# Designing a nanobody against a Bombilactobacillus DUF1934 protein

The target, a DUF1934 domain-containing protein from Bombilactobacillus (possibly one domain of it): MAILIDIEGVILTERQAQKVQVQLAIQTRQNGQQDNYGVTEIGQAVKIGPQLYLRYQETAGEQEVKVLFKIAADNLLTIKRSVKNQSPTKLVFSRLQDQIINYPTDYGDLILITHTKKMRLLIAQAPLLGKIDLEYSLRSPNGLIGDYNLRLLFKS

The starting nanobody, numbered sequentially along its chain: EVQLVESGGGLVQPGGSLRLSCAASGFTISNYDMAWFRQAPGKEREFVAESFADGGTVYGASVVGRFTMSRDDSKNTVYLQMNSLRAEDTAVYYCAADDDSYDDLPTDYWGQGTLVTVSS

Folding the sequences together gives this model.
Amino acid sequence: MAILIDIEGVILTERQAQKVQVQLAIQTRQNGQQDNYGVTEIGQAVKIGPQLYLRYQETAGEQEVKVLFKIAADNLLTIKRSVKNQSPTKLVFSRLQDQIINYPTDYGDLILITHTKKMRLLIAQAPLLGKIDLEYSLRSPNGLIGDYNLRLLFKS
Amino acid sequence: EVQLVESGGGLVQPGGSLRLSCAASGFTISNYDMAWFRQAPGKEREFVAESFADGGTVYGASVVGRFTMSRDDSKNTVYLQMNSLRAEDTAVYYCAADDDSYDDLPTDYWGQGTLVTVSS
Repeated sequence: MAILIDIEGVILTERQAQKVQVQLAIQTRQNGQQDNYGVTEIGQAVKIGPQLYLRYQETAGEQEVKVLFKIAADNLLTIKRSVKNQSPTKLVFSRLQDQIINYPTDYGDLILITHTKKMRLLIAQAPLLGKIDLEYSLRSPNGLIGDYNLRLLFKS
Repeated sequence: EVQLVESGGGLVQPGGSLRLSCAASGFTISNYDMAWFRQAPGKEREFVAESFADGGTVYGASVVGRFTMSRDDSKNTVYLQMNSLRAEDTAVYYCAADDDSYDDLPTDYWGQGTLVTVSS
């Protein structure tokens, strides 16, 4: 069971940002090709209301990418990625059902569908430690975009 | 001072419809992700719907296909149209605003809630 619910009453979660080390590993399978990506960064974790936020910045590759994870008590995980001079992308994941993300664009609506195969969220306090294990597929109306395995560890 | 004020709750029969409103003051909703949550007696708060500031909408499993969230930036208000209501939709419904800014600490505002009772 995810431990997100246990953090609602803890005083350390009342808008106190904590510096954390973030370790991220992503395996991607797209069009029969596999790719692996990993980073270690310094970021911040903070609880605001019923939600836990984790933010950090990636400098891997040739672009700076701001990353925000939002973990809601209802087993909803949102990942926002912001790249300079580009519209941010948001993906939403739920263990309970597919999530449909609809973005209006100049060329019509962009529809993305997340299908969560596995989501395990573990948050521990004193010291702050969190683990995210997420396995999902991403689809559009044109079919499967890819399969992904994301693992993230953050700790103070 | 920032406020979110929910309205439109009440008693409705199963299969009926109800529209909730959430009026914001002290900030403009155009830069915020706006959300609805609900809490039934004896249960934890449950995600209902979220409308992202940059466009896009997501719904919780229990309401998808029956509820529609919308926003009117000119009135600084969000709405939740609830159709095909069921007894299990009985709850206090809360509006929330969330500034998912990376550069500042996220800002999270909550309303006081409005009660929806679905009963024969």

All structures and binding effects here, however plausible, are computed predictions rather than measurements.

## CDR3 and the edge of CDR2

What does Y102N do to the binder's CDR3, where the tyrosine lies against the target's R55, Y56, Q57 and K66 and hydrogen-bonds along that stretch? Predicted binding is essentially unchanged, and the starting design stays. The asparagine only grazes the target's K80, so the tyrosine's contacts appear dispensable.

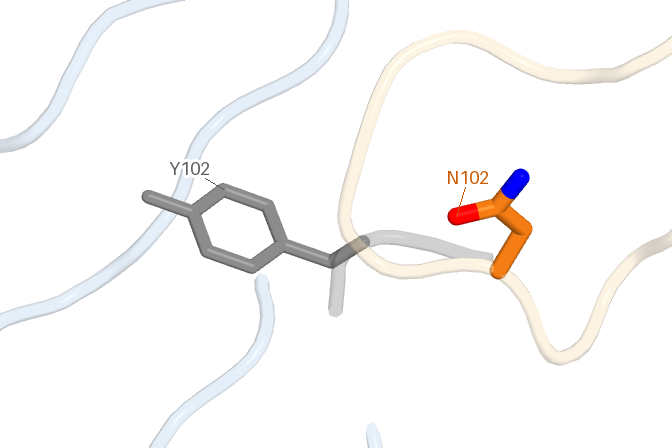
Y102N, with the old binder laid onto the new pose and no target residue near enough to draw; close-ups show old side chains in gray, new ones in orange and target residues in blue. Only one of the repeated predictions is pictured each time, with dashes for its possible hydrogen bonds; the discussion ignores those that don't recur across predictions.

How does L105Q/D108W fare, given that L105 only brushes the target's R15, A17 and R55, while D108 rests on I48 and hydrogen-bonds to R15 through its backbone? This candidate scores below the starting design and is dropped. The model cannot place it reliably, so there are no new contacts to interpret, and either edit could be responsible.

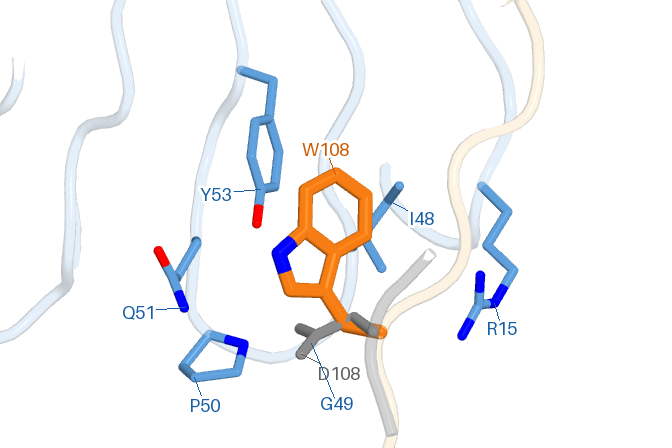
D108W, with the candidate laid onto the earlier pose, beside the target's R15, I48, P50 and Q51.

What about D54E/Y102V, which replaces that same tyrosine along with a CDR2 aspartate that scarcely reaches the target's P88 and K90? The calculation favors the pair, which becomes the best design so far. The pose shifts, E54 forms a salt bridge with the target's K90, and V102 settles against K66, L68, K80 and S82. Glutamate's extra methylene plausibly brings its charge within reach of the lysine, although neither edit can be credited alone.

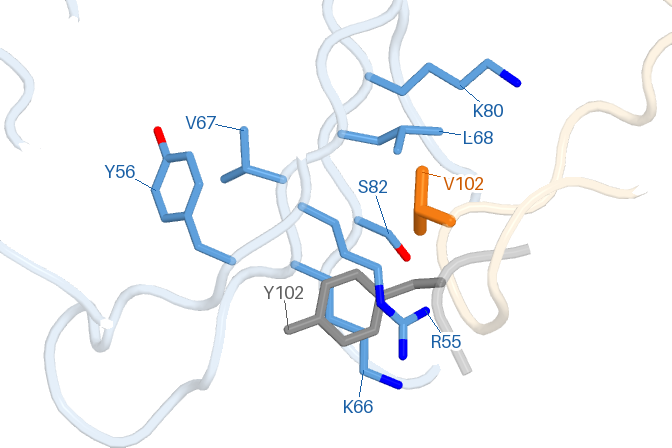
Y102V among the target's R55, K66, L68, K80 and S82.

## Along the target's strands

Can D98L stand in for a CDR3 aspartate that hydrogen-bonds to the target's Y53 and forms a salt bridge with K70? Predicted binding is reduced, so D98 stays. The leucine leans on the target's Q51 but can make neither polar interaction, which probably accounts for the decline.

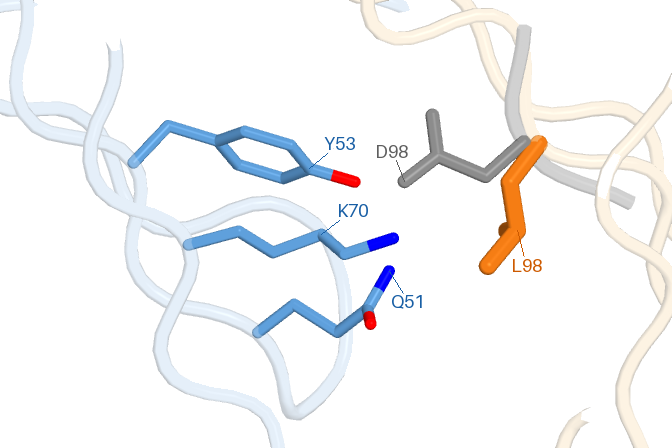
D98L with the target's Q51, Y53 and K70.

What happens with D33L in CDR1, where the aspartate pairs with the target's K70 and K90? By the model, this candidate is far less likely to bind, and it is discarded. No dependable pose emerges. A likely explanation is that leucine puts a hydrocarbon beside positively charged lysines while removing their counter-charge.

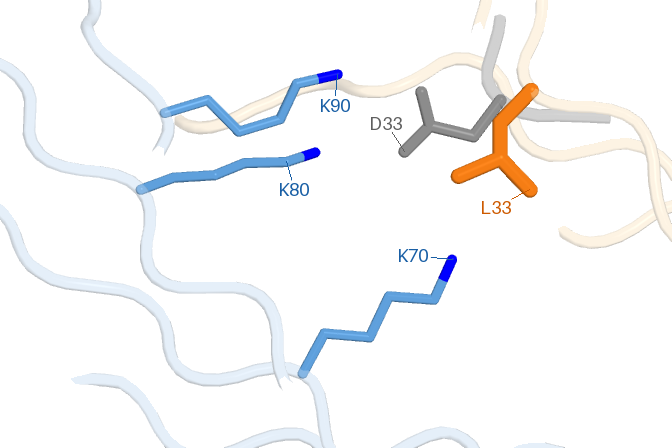
D33L near the target's K70, K80 and K90.

How does L105N compare, now that the binder's leucine sits against the target's V46 and R55? Predicted binding holds steady, and the edit is not adopted. The asparagine makes no lasting target contact, and the binder's V102 loses touch with the target's L68. The leucine's packing seems to contribute little.

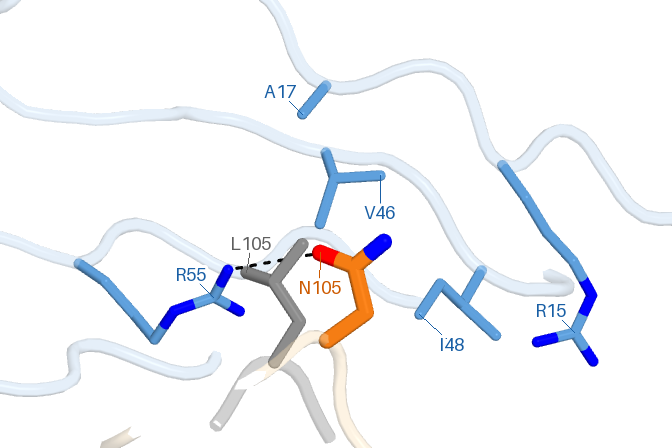
L105N near the target's R15, V46, I48 and R55.

What comes of G56H/V58W in CDR2, where the glycine just skims the target's I100 and the valine rests on L76? The calculation strongly disfavors the pair, which is set aside. Its placement on the target is uncertain. Both edits add considerable bulk and may crowd the interface, but their effects cannot be separated.

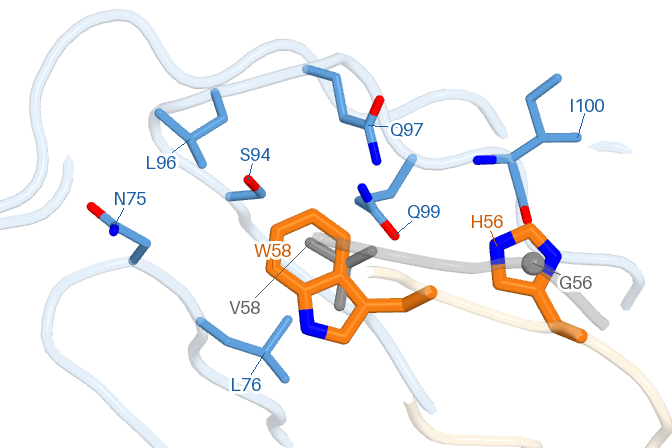
G56H/V58W beside the target's L76, Q97, Q99 and I100.

What is the effect of P106A, at a CDR3 proline nestled against the target's Y53 and L68? The candidate scores below the best design so far, so the proline remains. The model finds no trustworthy pose. Proline stiffens a loop and offers a nonpolar ring for packing, and losing either property could explain the result.

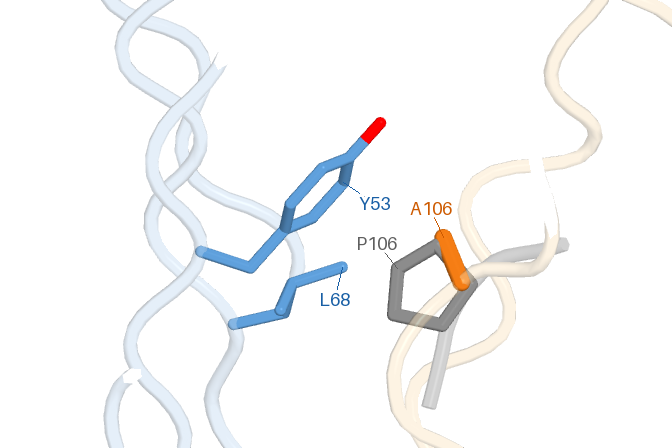
P106A with the target's Y53 and L68.

And D100R, at a CDR3 aspartate that forms salt bridges with the target's K80 and K90? Predicted binding is sharply reduced, and the edit is rejected. The complex cannot be modelled with confidence. Arginine brings a long, positive side chain to a cluster of lysines, so repulsion is a likely cause, perhaps with crowding.

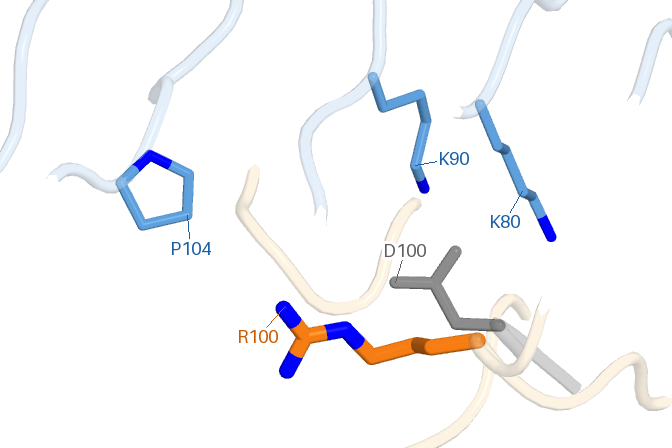
D100R near the target's K80, K90 and P104.

## The base and middle of CDR3

How does D108F do, replacing an aspartate that pairs with the target's R15 and lies on I48? This candidate is more likely to bind, by the model, and becomes the best design so far. The phenyl ring covers the target's G49, P50 and Q51, while the binder's framework contacts rearrange, with F47 moving from the target's A73 to D74. Burying a ring against this turn may be worth more than the lost salt bridge. The earlier tryptophan here came with L105Q, so it does not show whether a larger ring could fit.

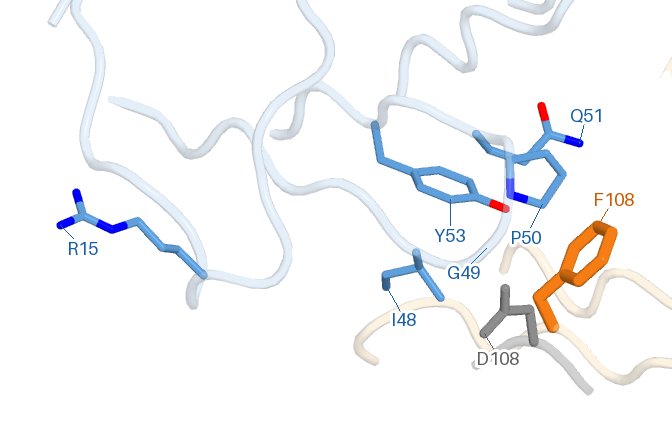
D108F beside the target's R15, I48, G49, P50 and Q51.

What follows from D100N/D104S, when D100 touches the target's L68 and pairs with K70, K80 and K90, while D104 has only a glancing contact with R55? The calculation has no real preference, and both aspartates stay. N100 hydrogen-bonds to the target's K70 and keeps a backbone bond to K80, and the backbone of S104 bonds to R55. Taken with D100R, this suggests that position 100 accepts a small neutral polar group far better than a large positive one, though D104S could be masking a cost.

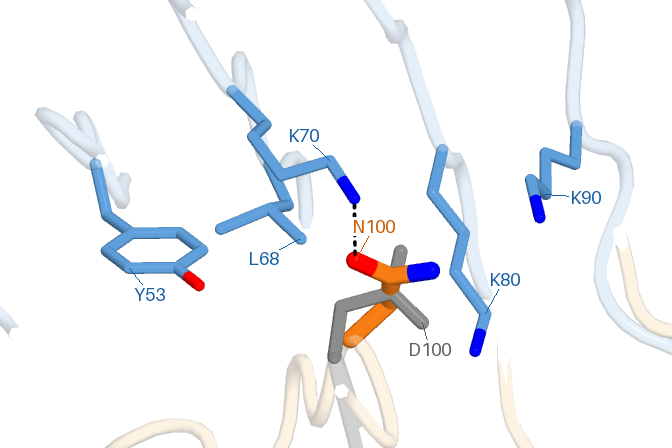
D100N among the target's Y53, L68, K70, K80 and K90.

## CDR2 and the target's Q97–Y103 stretch

Does Y59V matter, at a CDR2 tyrosine that lies against the target's Q97 and hydrogen-bonds to it through the backbone? The candidate scores about level with the best design so far and is not kept. Valine preserves the backbone bond, so the ring probably adds little.

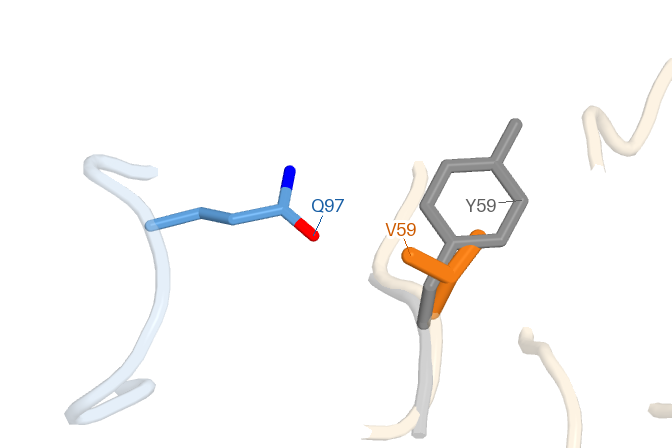
Y59V next to the target's Q97.

What does F52W bring to CDR2, where the phenylalanine contacts the target's L76 and V92? Predicted binding is greatly improved, making this the best design so far. The pose shifts and the tryptophan lies against the target's K90, I101 and Y103. The binder's V58 now meets the target's V92 and I101, and its T57 forms a backbone-to-backbone hydrogen bond with the target's N102. The broader ring seems to seat CDR2 along this strand, outweighing losses that include the salt bridge from the binder's D33 to the target's K70.

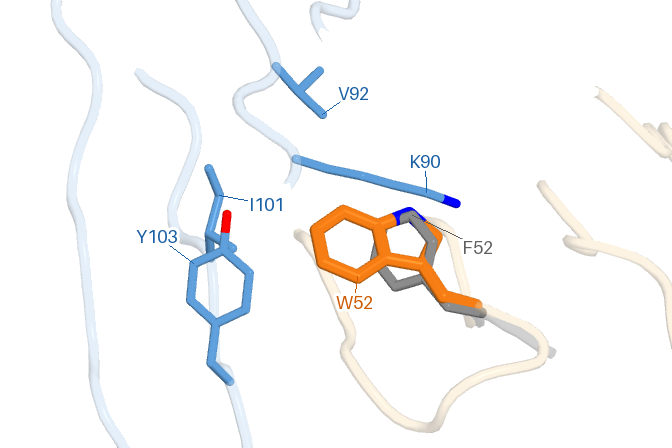
F52W, with the old binder laid onto the new pose, among the target's K90, V92, I101 and Y103.

## The loops facing R55, K66 and N102 of the target

How does D104T fare, at a CDR3 residue whose backbone hydrogen-bonds to the target's R55? Predicted binding is about the same, so D104 is retained. Threonine makes the same bond, with some reshuffling around the binder's D100 and D103. As with serine earlier, a contact made by the backbone appears not to need the acidic side chain.

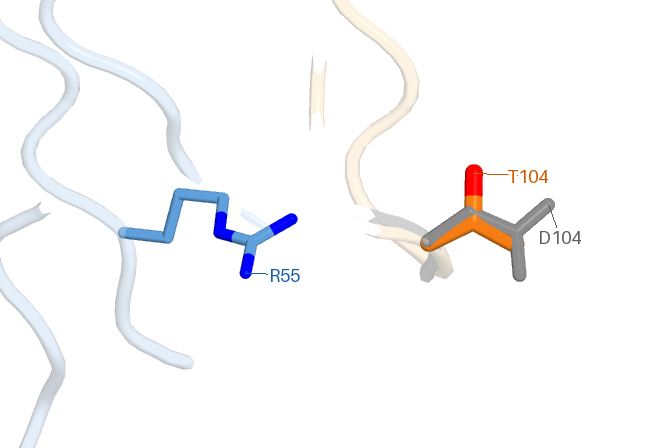
D104T beside the target's R55.

What about V58Y/V102D, where the binder's V58 fits against the target's V92 and I101, and its V102 against K66? The pair scores far below the best design so far and is abandoned. In a shifted pose, Y58 touches the target's V92 and Q99 and hydrogen-bonds to the backbone of I100, while D102 finds no stable partner. The binder's W52 leaves the target's I101 and Y103, and T57 loses its bond to the target's N102. The tyrosine may be prying CDR2 off the strand, which would fit the earlier result with V58W, but neither aromatic was tested alone.

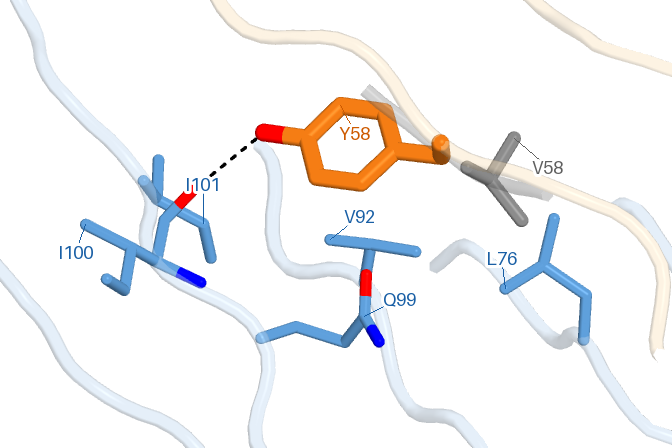
V58Y, with the old binder laid onto the new pose, near the target's V92, Q99, I100 and I101.

What changes with D103Q, at a CDR3 aspartate that forms a salt bridge with the target's K66? By the model, the candidate is about as likely to bind as before, and D103 stays. The glutamine only brushes the target's R55, whose backbone bond from the binder passes from S101 to V102. The salt bridge seems expendable, perhaps because the loop can readjust.

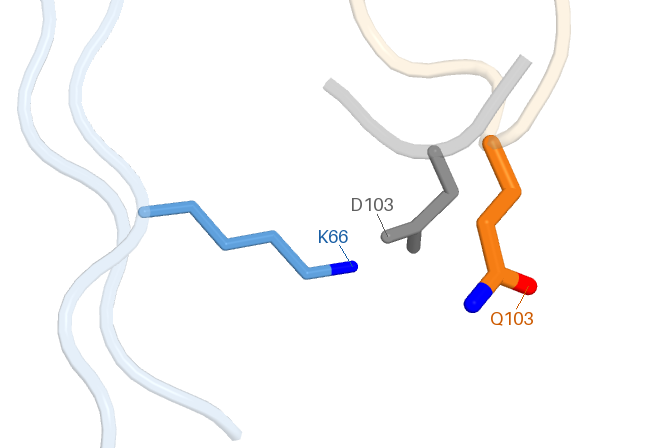
D103Q near the target's K66.

How does T57S compare, removing a methyl group from the CDR2 residue whose backbone pairs with that of the target's N102? It is favored by the calculation and becomes the best design so far. Serine keeps the same hydrogen bond, and the contacts do not explain the gain.

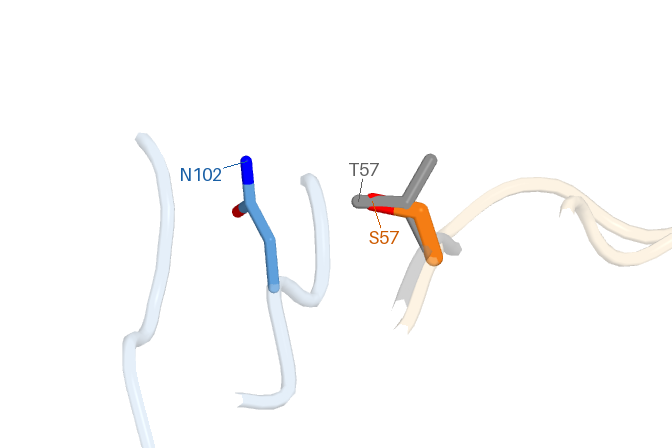
T57S alongside the target's N102.

What does V102F do in CDR3, where the valine touches the target's K66? Predicted binding hardly moves, and the valine is kept. Phenylalanine spreads over the target's R55, Y56, Q57 and K66 and makes a backbone bond to R55, much as the original tyrosine did. Like Y102N, this suggests that broad contact here adds little.

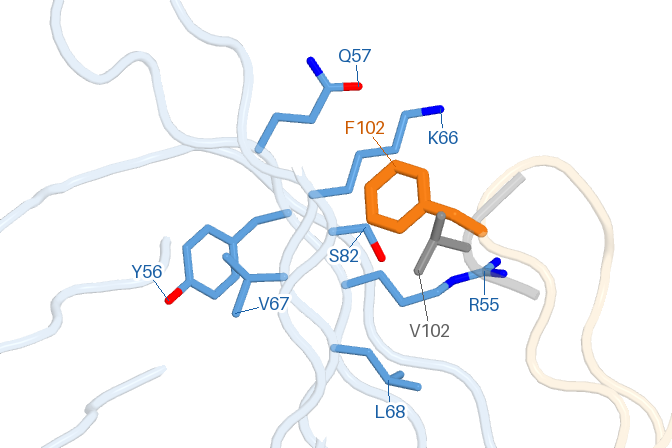
V102F against the target's R55, Y56, Q57 and K66.

## The resulting interface

The best design overall carries F52W/D54E/T57S/Y102V/D108F. It scores far above the starting design, and its interface is predicted with confidence.

Its sequence: EVQLVESGGGLVQPGGSLRLSCAASGFTISNYDMAWFRQAPGKEREFVAESWAEGGSVYGASVVGRFTMSRDDSKNTVYLQMNSLRAEDTAVYYCAADDDSVDDLPTFYWGQGTLVTVSS

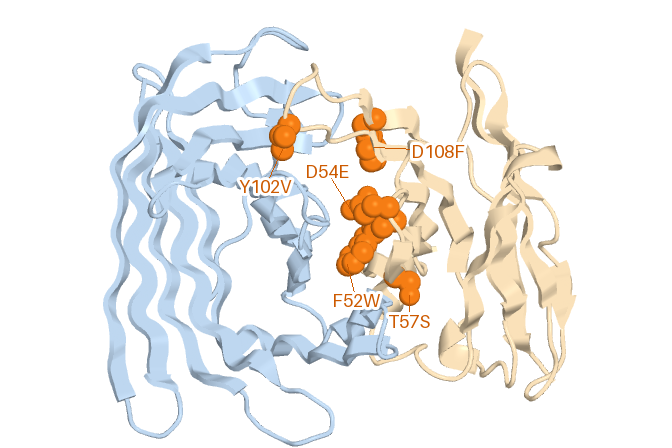
The whole final complex, with the target in pale blue, the binder in pale orange and the side chains that differ from the start as orange spheres.

What does this target want from a binder? The predictions favor acidic side chains facing its lysines: the binder's D33 and E54 at K90, D98 at K70 and Y53, and D100 at K70 and K80. Leucine at binder position 33 or 98 and arginine at 100 are disfavored, although asparagine at 100 is tolerated alongside D104S.

They also favor well-placed rings. The binder's W52, the source of the largest predicted gain, lies against the target's K90, I101 and Y103. Its F108 covers P50 and Q51, and its P106 sits on V46, Y53 and R55. Compact residues suit the CDR2 stretch beside the target's I100–N102, with serine at 57 and valine at 58. Bulky aromatics at 58 look best avoided, though that evidence comes only from paired edits.

Binder positions 59 and 102 to 105 are more forgiving in the model, with the caveat that V102D and L105Q each belong to a disfavored pair. At these positions, a side chain's extra contacts need not mean stronger predicted binding.